The binder covered a largely helical surface of its target, a sirtuin-type deacetylase domain-containing protein from Eubacteriales. There, aromatic and aliphatic side chains lay alongside charged residues and adjoining loops. All structures and binding effects described here came from computation rather than measurement.

Target sequence: MKDNSREEIQKIRENIKEAELVLVGIGEEFGLKEADGRFKKEEYEVRMAAYQGLQRLLRNKNYFVVTLCTDGMIRQAGLKDERIVEPCGSYYHLQCANKCTDTITVPDEDLQKKIKGMFQGREEKKNIERDLPVCGQCGKKLIWNTIETENYAEEGYLEQWKAYTKWLQGTVNHKVCLLELGTGMKFPTVIRWPFEKITYFNNKSLLIRVHSRLFQTTEEIKDRSTGIEYNPVEFVKELSIEA

Starting minibinder sequence: MEEDDAEKAFQAIFIAMIMFGDGDDEEIRQAKENGEYTEEEEEKEKRFLRRKFRHLLSFILSL

Predicted complex (target, then binder):
């Protein structure tokens, strides 16, 4: 990393320290992806280190996190559960394929360990799918509550979405630091575009957009935003040193 | 005594503008040209946006 990048990191640390509120958006570049049909332990480990670093950055701040990721890793890093919303769902939530009920089922501890093992590359997805419980009404095997599924049940995130929108109301006329970590053009109406609007309408806000390719900010917010061309997982690890 | 009803209305409008504001036309055009945003993805966005409208309406009605 060049000296300019180190100075930029230190400036961002200072911006987070001085902010009254911190809003974090976590996008697709942070998500675990299958490679050759399975997840890799190294990818899990570097992301968990980044999430743990994020927890250290945020633990004494008034924060909220919006994430597009469905792997549930962020909830394992010590952040407050009530300050996280997962609009695209989670592999730690199950739903009826037919939506016979609005109830979202949380896997038991043994099943949660298998799901974690899958993301660590120790368990195959199809073996876990075989062991999923059934819907008490239609008898069909439950499915993961993620946005890719037909009949996606929004009940898994709705309570936290309401908490998020209420928290956003509290940012009006306050000093808000917005931090985008790998948010590109997947579901841009969830993070990327709303964060641009918050930055536009709140003259005390600052947007930091970290992305390996789509780091540019718009002209309307250029004076209150910074685009950083960088791997967002590595960026958080570097940002959280000494936090 | 009722809270400031004008302030609540302003905050609700603020949330709506944030959640339903348009993306930048040039950003969208360049992302489509570069393969970073597709017509299929844009259509999925429209379906998700309709879901957000339902949630916003539920939020407003709960005030």
């Amino acid at each position: 990393m060049k000296d300019n990048s180190r100075e930029e990191i230190q400036k961002i640390r200072e911006n987070i320290k001085e902010a009254e509120l911190v809003l974090v958006g976590i996008g697709e570049e942070f998500g675990l992806k299958e490679a050759d049909g399975r997840f890799k332990k190294e990818e899990y480990e570097v992301r968990m280190a980044a999430y743990q670093g994020l927890q250290r950055l945020l633990r004494n701040k008034n924060y909220f996190v919006v994430t597009l990721c469905t792997d549930g890793m962020i909830r394992q890093a010590g952040l407050k559960d009530e300050r996280i919303v997962e609009p695209c769902g989670s592999y730690y939530h199950l739903q009826c394929a037919n939506k016979c009920t609005d109830t979202i089922t949380v896997p038991d501890e043994d099943l949660q360990k298998k799901i974690k093992g899958m993301f660590q590359g120790r368990e195959e997805k199809k073996n876990i799918e075989r062991d999923l419980p059934v819907c008490g009404q239609c008898g069909k095997k439950l499915i993961w509550n993620t946005i890719e599924t037909e009949n996606y049940a929004e009940e898994g995130y709705l309570e936290q979405w309401k908490a998020y929108t209420k928290w956003l109301q509290g940012t009006v006329n306050h000093k808000v630091c917005l931090l985008e970590l790998g948010t590109g053009m997947k579901f841009p109406t969830v993070i990327r575009w709303p964060f641009e609007k918050i930055t536009y309408f709140n003259n005390k806000s600052l947007l930091i957009r970290v992305h390996s390719r789509l780091f540019q900010t718009t002209e309307e917010i250029k004076d209150r935003s910074t685009g950083i061309e960088y791997n967002p997982v590595e960026f958080v690890k570097e940002l959280s040193i000494e936090a | 005594m009722e809270e400031d009803d004008a302030e609540k209305a302003f905050q609700a409008i603020f949330i709506a503008m944030i959640m339903f504001g348009d993306g930048d036309d040039e950003e969208i055009r360049q992302a489509k040209e570069n393969g970073e945003y597709t017509e299929e993805e844009e259509e999925k966005e429209k379906r998700f946006l309709r879901r957000k409208f339902r949630h916003l309406l539920s939020f407003i009605l709960s005030l």

The binder had three helices and 63 residues, so every higher residue number below belongs to the target. Each design was compared with the parent sequence, the best found up to that point, and its changes were carried forward only where stated.

Met17→Ala with Glu36→Tyr left predicted binding about the same. In the first helix, the smaller Ala17 still reached target Phe201. In the loop before the third helix, Tyr36 replaced a salt bridge to target Arg213 with a hydrogen bond and packing, and retained contact with Leu214. The ring may have compensated for the lost charge pairing.

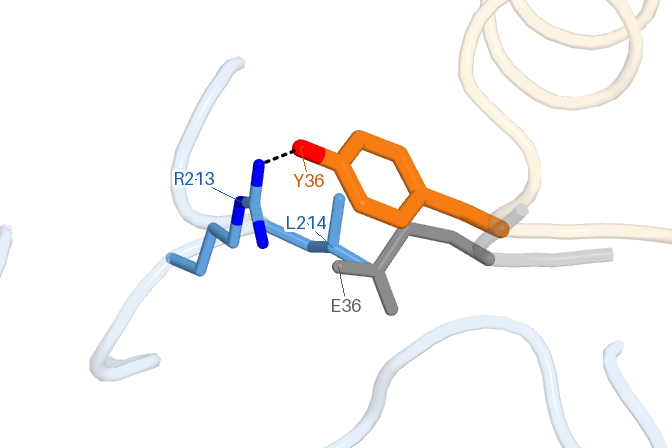
Glu36→Tyr beside target Arg213 and Leu214, with the old side chain gray, the new one orange and target residues blue. These views use one predicted model apiece and draw its polar contacts as dashes; the text counts only contacts that most of the models share.

The design carrying Gly21→Thr and Phe48→Met came out behind in the prediction. Thr21 rested against target Lys197, but its loop neighbors Asp22 and Asp24 lost their contacts with Lys197 and Thr218, and binder Glu27 lost its salt bridge to Arg209. In the third helix, Met48 kept target Ile147 and Val190 and added Phe187. The cost could have come from restricting a flexible glycine or from giving up a rigid ring.

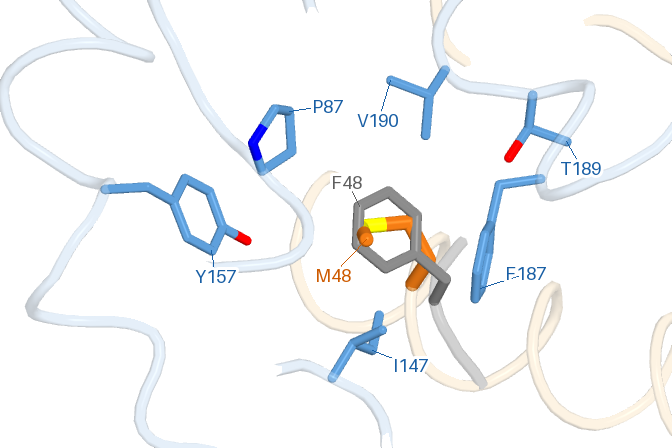
Phe48→Met among target residues including Ile147, Phe187 and Val190.

Phe10→Trp and Phe14→Leu, both in the first helix, were expected to have little effect on affinity. Phe10 had only grazed target Val172, and tryptophan found no lasting partner. Leu14 retained Val172 and also reached target Phe201, suggesting that an aliphatic side chain could serve on this nonpolar patch.

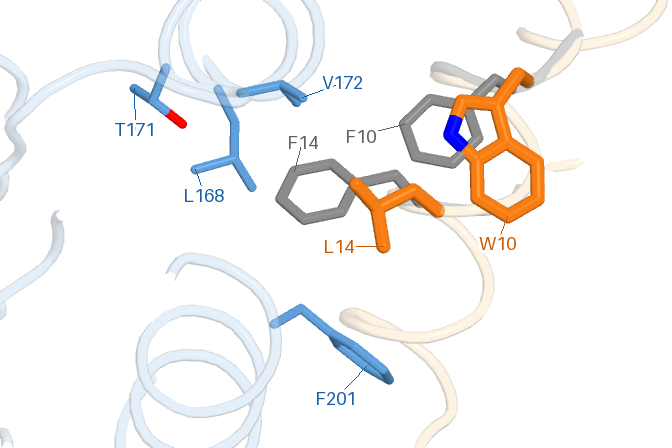
Phe10→Trp and Phe14→Leu with target Leu168, Thr171, Val172 and Phe201.

With Ala12→Glu and Met19→Leu, the prediction was roughly level with the parent sequence. Glu12 brought an unused first-helix position into contact with target Gln169. Leu19 stayed against target Trp161 and exchanged Tyr164 for Leu168 and Pro194. Losses elsewhere, including the salt bridge from binder Arg54 to Glu154, may have offset these gains.

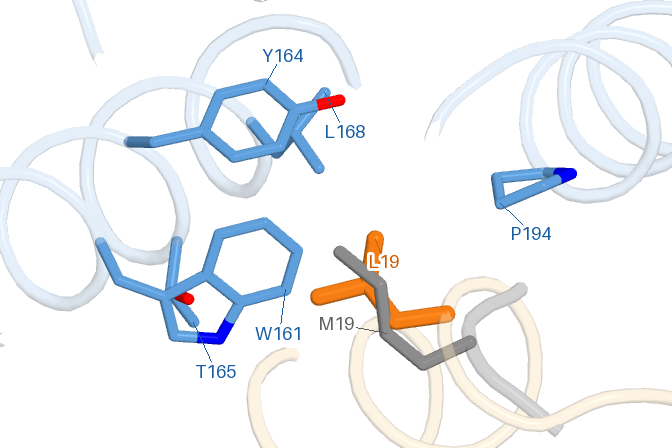
Met19→Leu near target Trp161, Tyr164, Leu168 and Pro194.

Combining Asp22→Thr with Phe59→Trp made no appreciable difference to predicted binding. Loop residue 22 bonded to target Lys197 through its backbone, which threonine could supply equally well. Near the end of the third helix, Trp59 kept target Gln169 and extended to Thr165, without evident benefit from its larger ring.

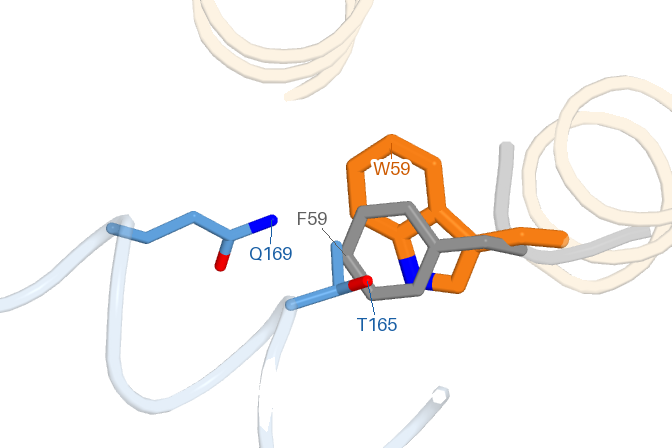
Phe59→Trp beside target Thr165 and Gln169.

Glu36→Lys and Phe48→Gly were together predicted to weaken binding. Lysine placed a positive charge beside target Arg213, where glutamate had formed a salt bridge, and no longer reached Leu214. Glycine removed the ring that had covered target Ile147 and Val190. Both repulsion and lost hydrophobic contact were plausible causes.

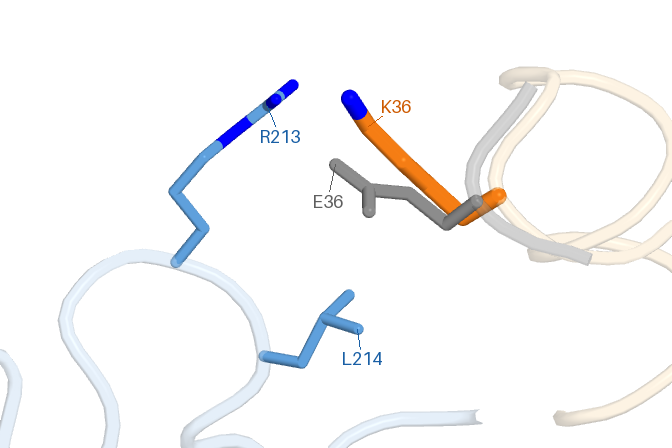
Glu36→Lys with target Arg213 and Leu214.

Glu45→Asp and Lys52→Asn, both in the third helix, were predicted to strengthen binding. Asp45 remained against target Phe187, Pro188 and Thr189 and kept the hydrogen bond to Thr189, while its bond to the target backbone moved from Phe187 to Thr189. Lys52 had bonded to that Thr189 backbone; Asn52 instead formed a hydrogen bond with target Trp161. The shorter polar side chains appeared to fit these partners better as a pair, even though binder Arg54 and His55 lost contacts with Glu154 and Tyr157, respectively. This design became the parent sequence.

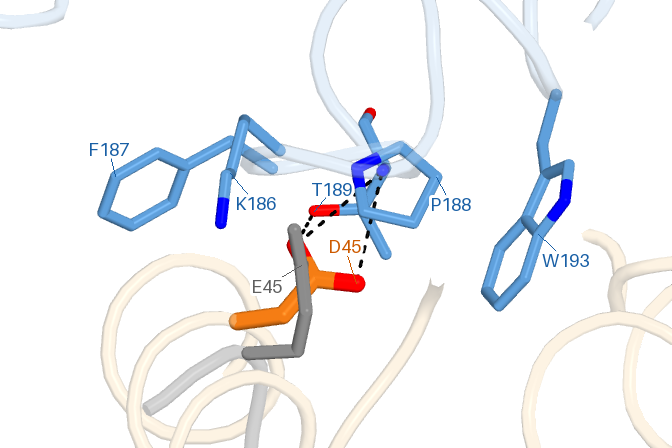
Glu45→Asp beside target Lys186, Phe187, Pro188 and Thr189.

Ile18→Leu with His55→Gly came out far behind in the prediction. In the first helix, Leu18 kept target Ile198 but traded Pro194 for Lys197. Gly55 gave up histidine's hydrogen bond to target Glu154 and its contact with Leu158, and the newly acquired hydrogen bonds of Asp45 and Asn52 also disappeared. Because glycine favors helices poorly, it may have loosened the third helix, although a cost from Leu18 could not be excluded.

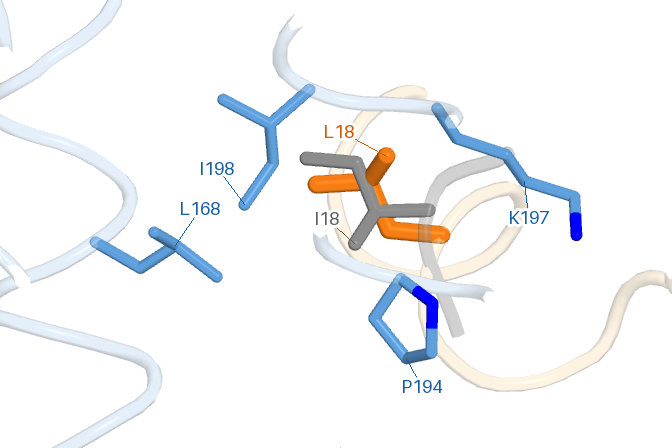
Ile18→Leu among target Leu168, Pro194, Lys197 and Ile198.

Expected affinity held about steady after Asp22→Ala and Tyr37→Met. Alanine preserved the backbone hydrogen bond to target Lys197, as threonine had. In the loop before the third helix, Met37 retained target Met185 and Pro188 but lost Trp193, which tyrosine touched in the parent sequence. A flexible nonpolar chain seemed an adequate substitute there.

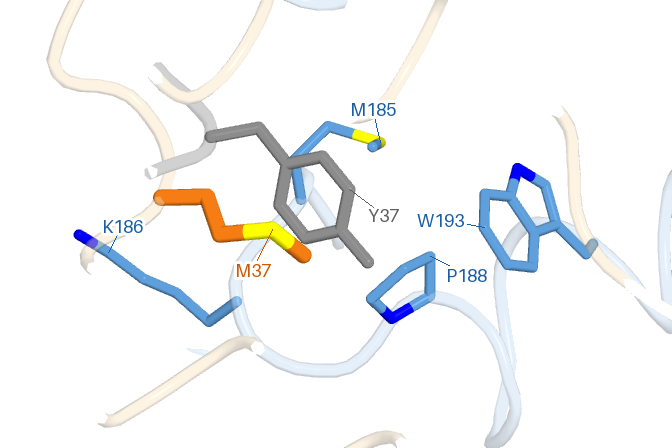
Tyr37→Met with target Met185, Lys186, Pro188 and Trp193.

Pairing Asp24→Asn with Tyr37→Met gave a near tie in the prediction. The neutral loop residue Asn24 removed a like-charge approach to target Glu220 but lost contact with Thr218, possibly an even trade. Met37 again lay against Met185 and Pro188 without reaching Trp193.

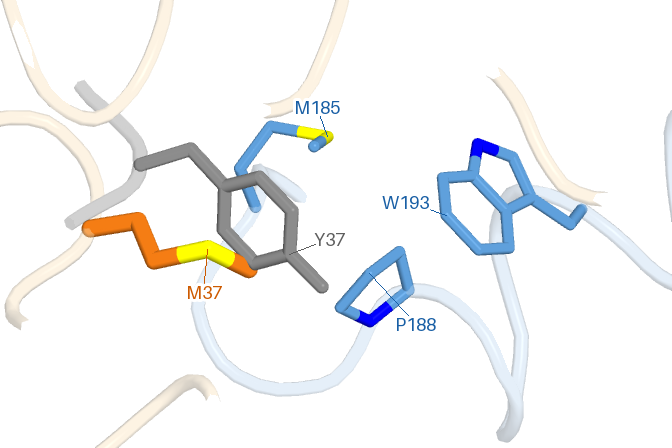
Tyr37→Met beside target Met185, Pro188 and Trp193.

Glu27→Val and Phe48→Met were expected to reduce affinity. From the second helix, Glu27 had formed salt bridges with target Arg192 and Arg209 and a hydrogen bond with Trp193. Valine lost them all, which probably outweighed relief from the nearby negative charge of Glu196. Met48 kept target Pro87 and Val190 and gained Cys88, Ile147 and Phe187, but left Trp161. Both designs containing Met48 had thus fallen behind, though neither tested it alone.

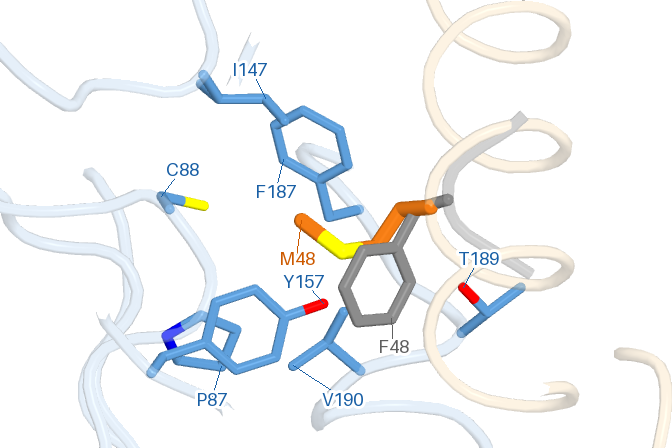
Phe48→Met with target Pro87, Cys88, Ile147, Phe187 and Val190.

Tyr37→Met with Leu56→Trp came out ahead in the prediction, and both changes entered the parent sequence. Met37 behaved as before, while position 56 in the third helix had no persistent target contact as either residue. Elsewhere, binder Phe14 gained Leu168 and Gln169, Ile15 lost Leu168, and Asp22 lost its bond to Lys197. The earlier ties with Met37 hinted at an indirect effect of Trp56, but the contacts did not explain the gain.

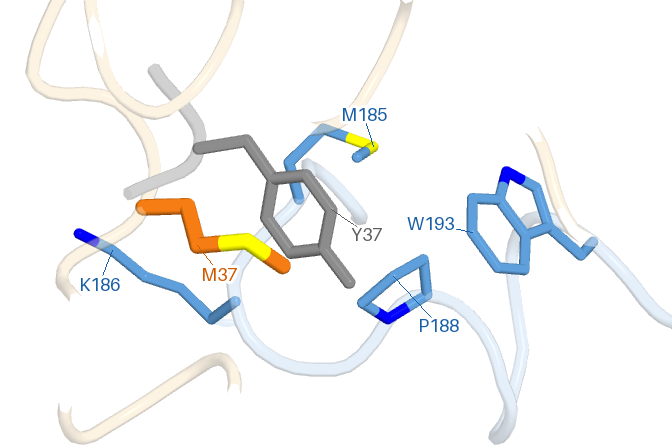
Tyr37→Met near target Met185, Lys186, Pro188 and Trp193.

Phe48→Pro and Arg51→Lys were predicted to weaken binding greatly. Phe48 had nestled among target Pro87, Tyr157, Trp161 and Val190, whereas proline scarcely reached the surface. Lys51 kept a positive charge but not arginine's salt bridge to target Glu154. The binder also shifted on the target, perhaps because proline, lacking a backbone amide hydrogen, distorted the third helix.

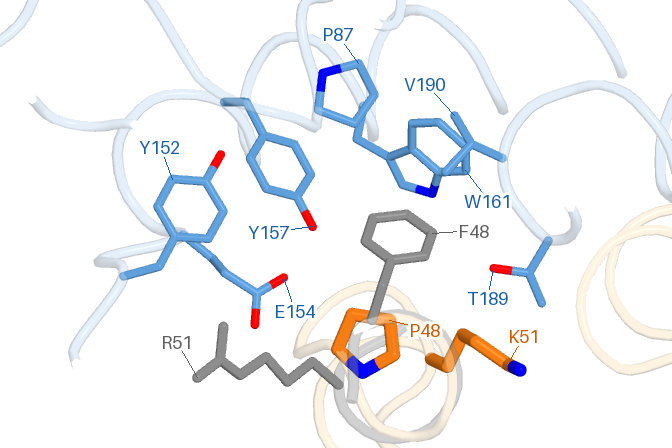
Phe48→Pro and Arg51→Lys with target Pro87, Glu154, Tyr157, Trp161 and Val190.

Together, Glu27→Asp and Glu36→Asn were expected to reduce affinity sharply. Asp27 retained the charge but apparently lacked the reach, losing the salt bridge to target Arg192 and the hydrogen bond to Trp193. Asn36 still touched target Leu214 but held Arg213 by a hydrogen bond instead of a salt bridge. Both target arginines thereby lost their acidic partners.

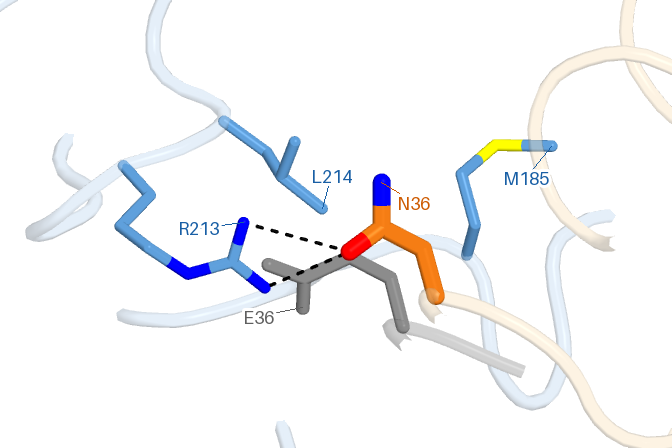
Glu36→Asn beside target Met185, Arg213 and Leu214.

The design with Gln11→Tyr and Asp45→Phe fell far behind in the prediction. It could not be placed reliably on the target, so its contacts were unknown. In the parent sequence, Gln11 of the first helix had touched target Gln169, and Asp45 had hydrogen-bonded to Thr189. A bulky phenyl ring could not supply those bonds, which offered one possible explanation.

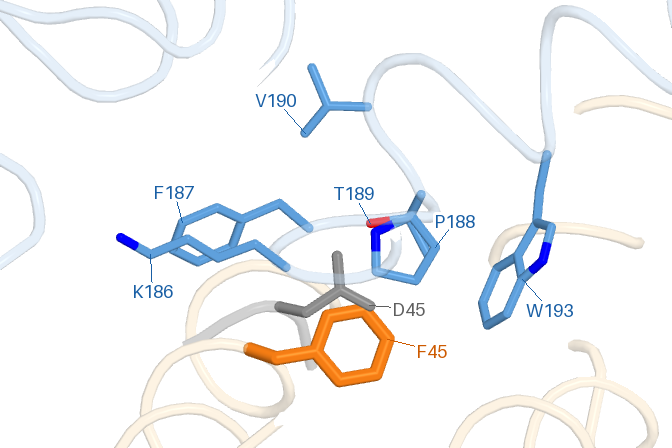
Asp45→Phe with target Phe187, Pro188, Thr189 and Val190.

Met19→Phe with Glu36→Tyr was expected to enhance affinity, and both changes were kept. Phe19 retained target Trp161 and Pro194 and added Thr165 and Leu168, apparently filling this mostly hydrophobic site more completely. Tyr36 again replaced the Arg213 salt bridge with a hydrogen bond while lying against Arg213 and Leu214. Its earlier appearance in a tied design suggested a larger role for Phe19, but neither change was isolated.

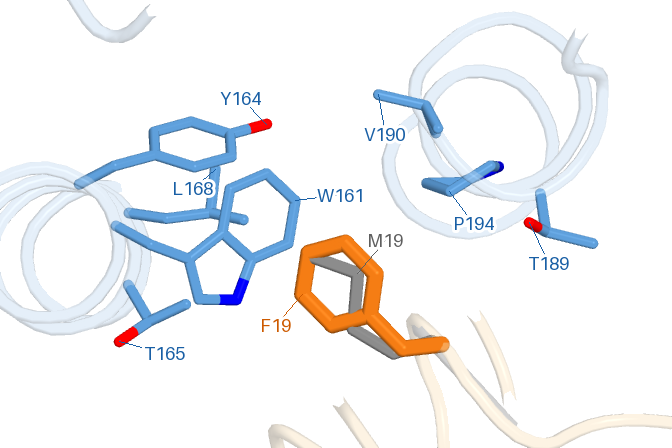
Met19→Phe among target Trp161, Thr165, Leu168 and Pro194.

This last design was the best overall, coming out far ahead of the start in the prediction, with a confidently modelled interface. It carried Met19→Phe, Glu36→Tyr, Tyr37→Met, Glu45→Asp, Lys52→Asn and Leu56→Trp.

Final sequence: MEEDDAEKAFQAIFIAMIFFGDGDDEEIRQAKENGYMTEEEEEKDKRFLRRNFRHWLSFILSL

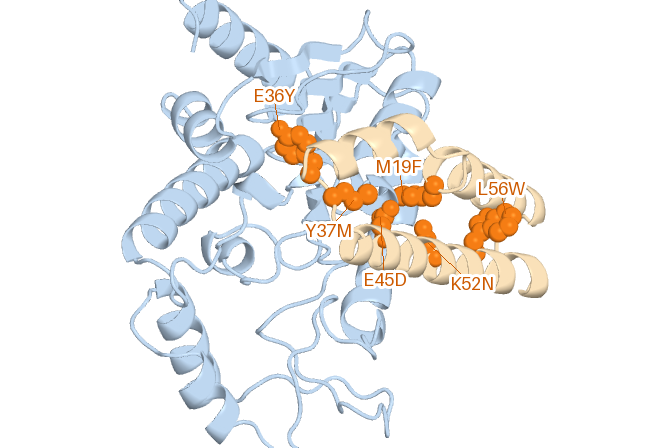
The final complex, with the target pale blue, the binder pale orange and side chains that differ from the start as orange spheres.

Taken together, the predictions favored hydrophobic side chains at binder positions 14, 18 and 19, covering the target surface around Trp161, Leu168, Val172, Pro194 and Ile198. Phenylalanine or leucine served at 14, and the best design held Ile18 and Phe19. On the third helix, they favored an aromatic Phe48 against Tyr157, Trp161 and Val190, short hydrogen-bonding residues at 45 and 52 for Thr189 and Trp161, and retention of Arg51 and His55 beside Glu154. Position 27 appeared to need both the charge and the length of glutamate to engage Arg192 and Trp193. Glutamate or tyrosine suited position 36 beside Arg213, and Met37 on Met185 and Pro188 did best in the company of Trp56.

Because changes came in pairs, the choices to avoid remained inferences. The predictions disfavored designs that removed the ring at 48, shortened the side chain at 27, placed a positive charge at 36, put a bulky nonpolar residue at 45, or introduced glycine or proline into the third helix.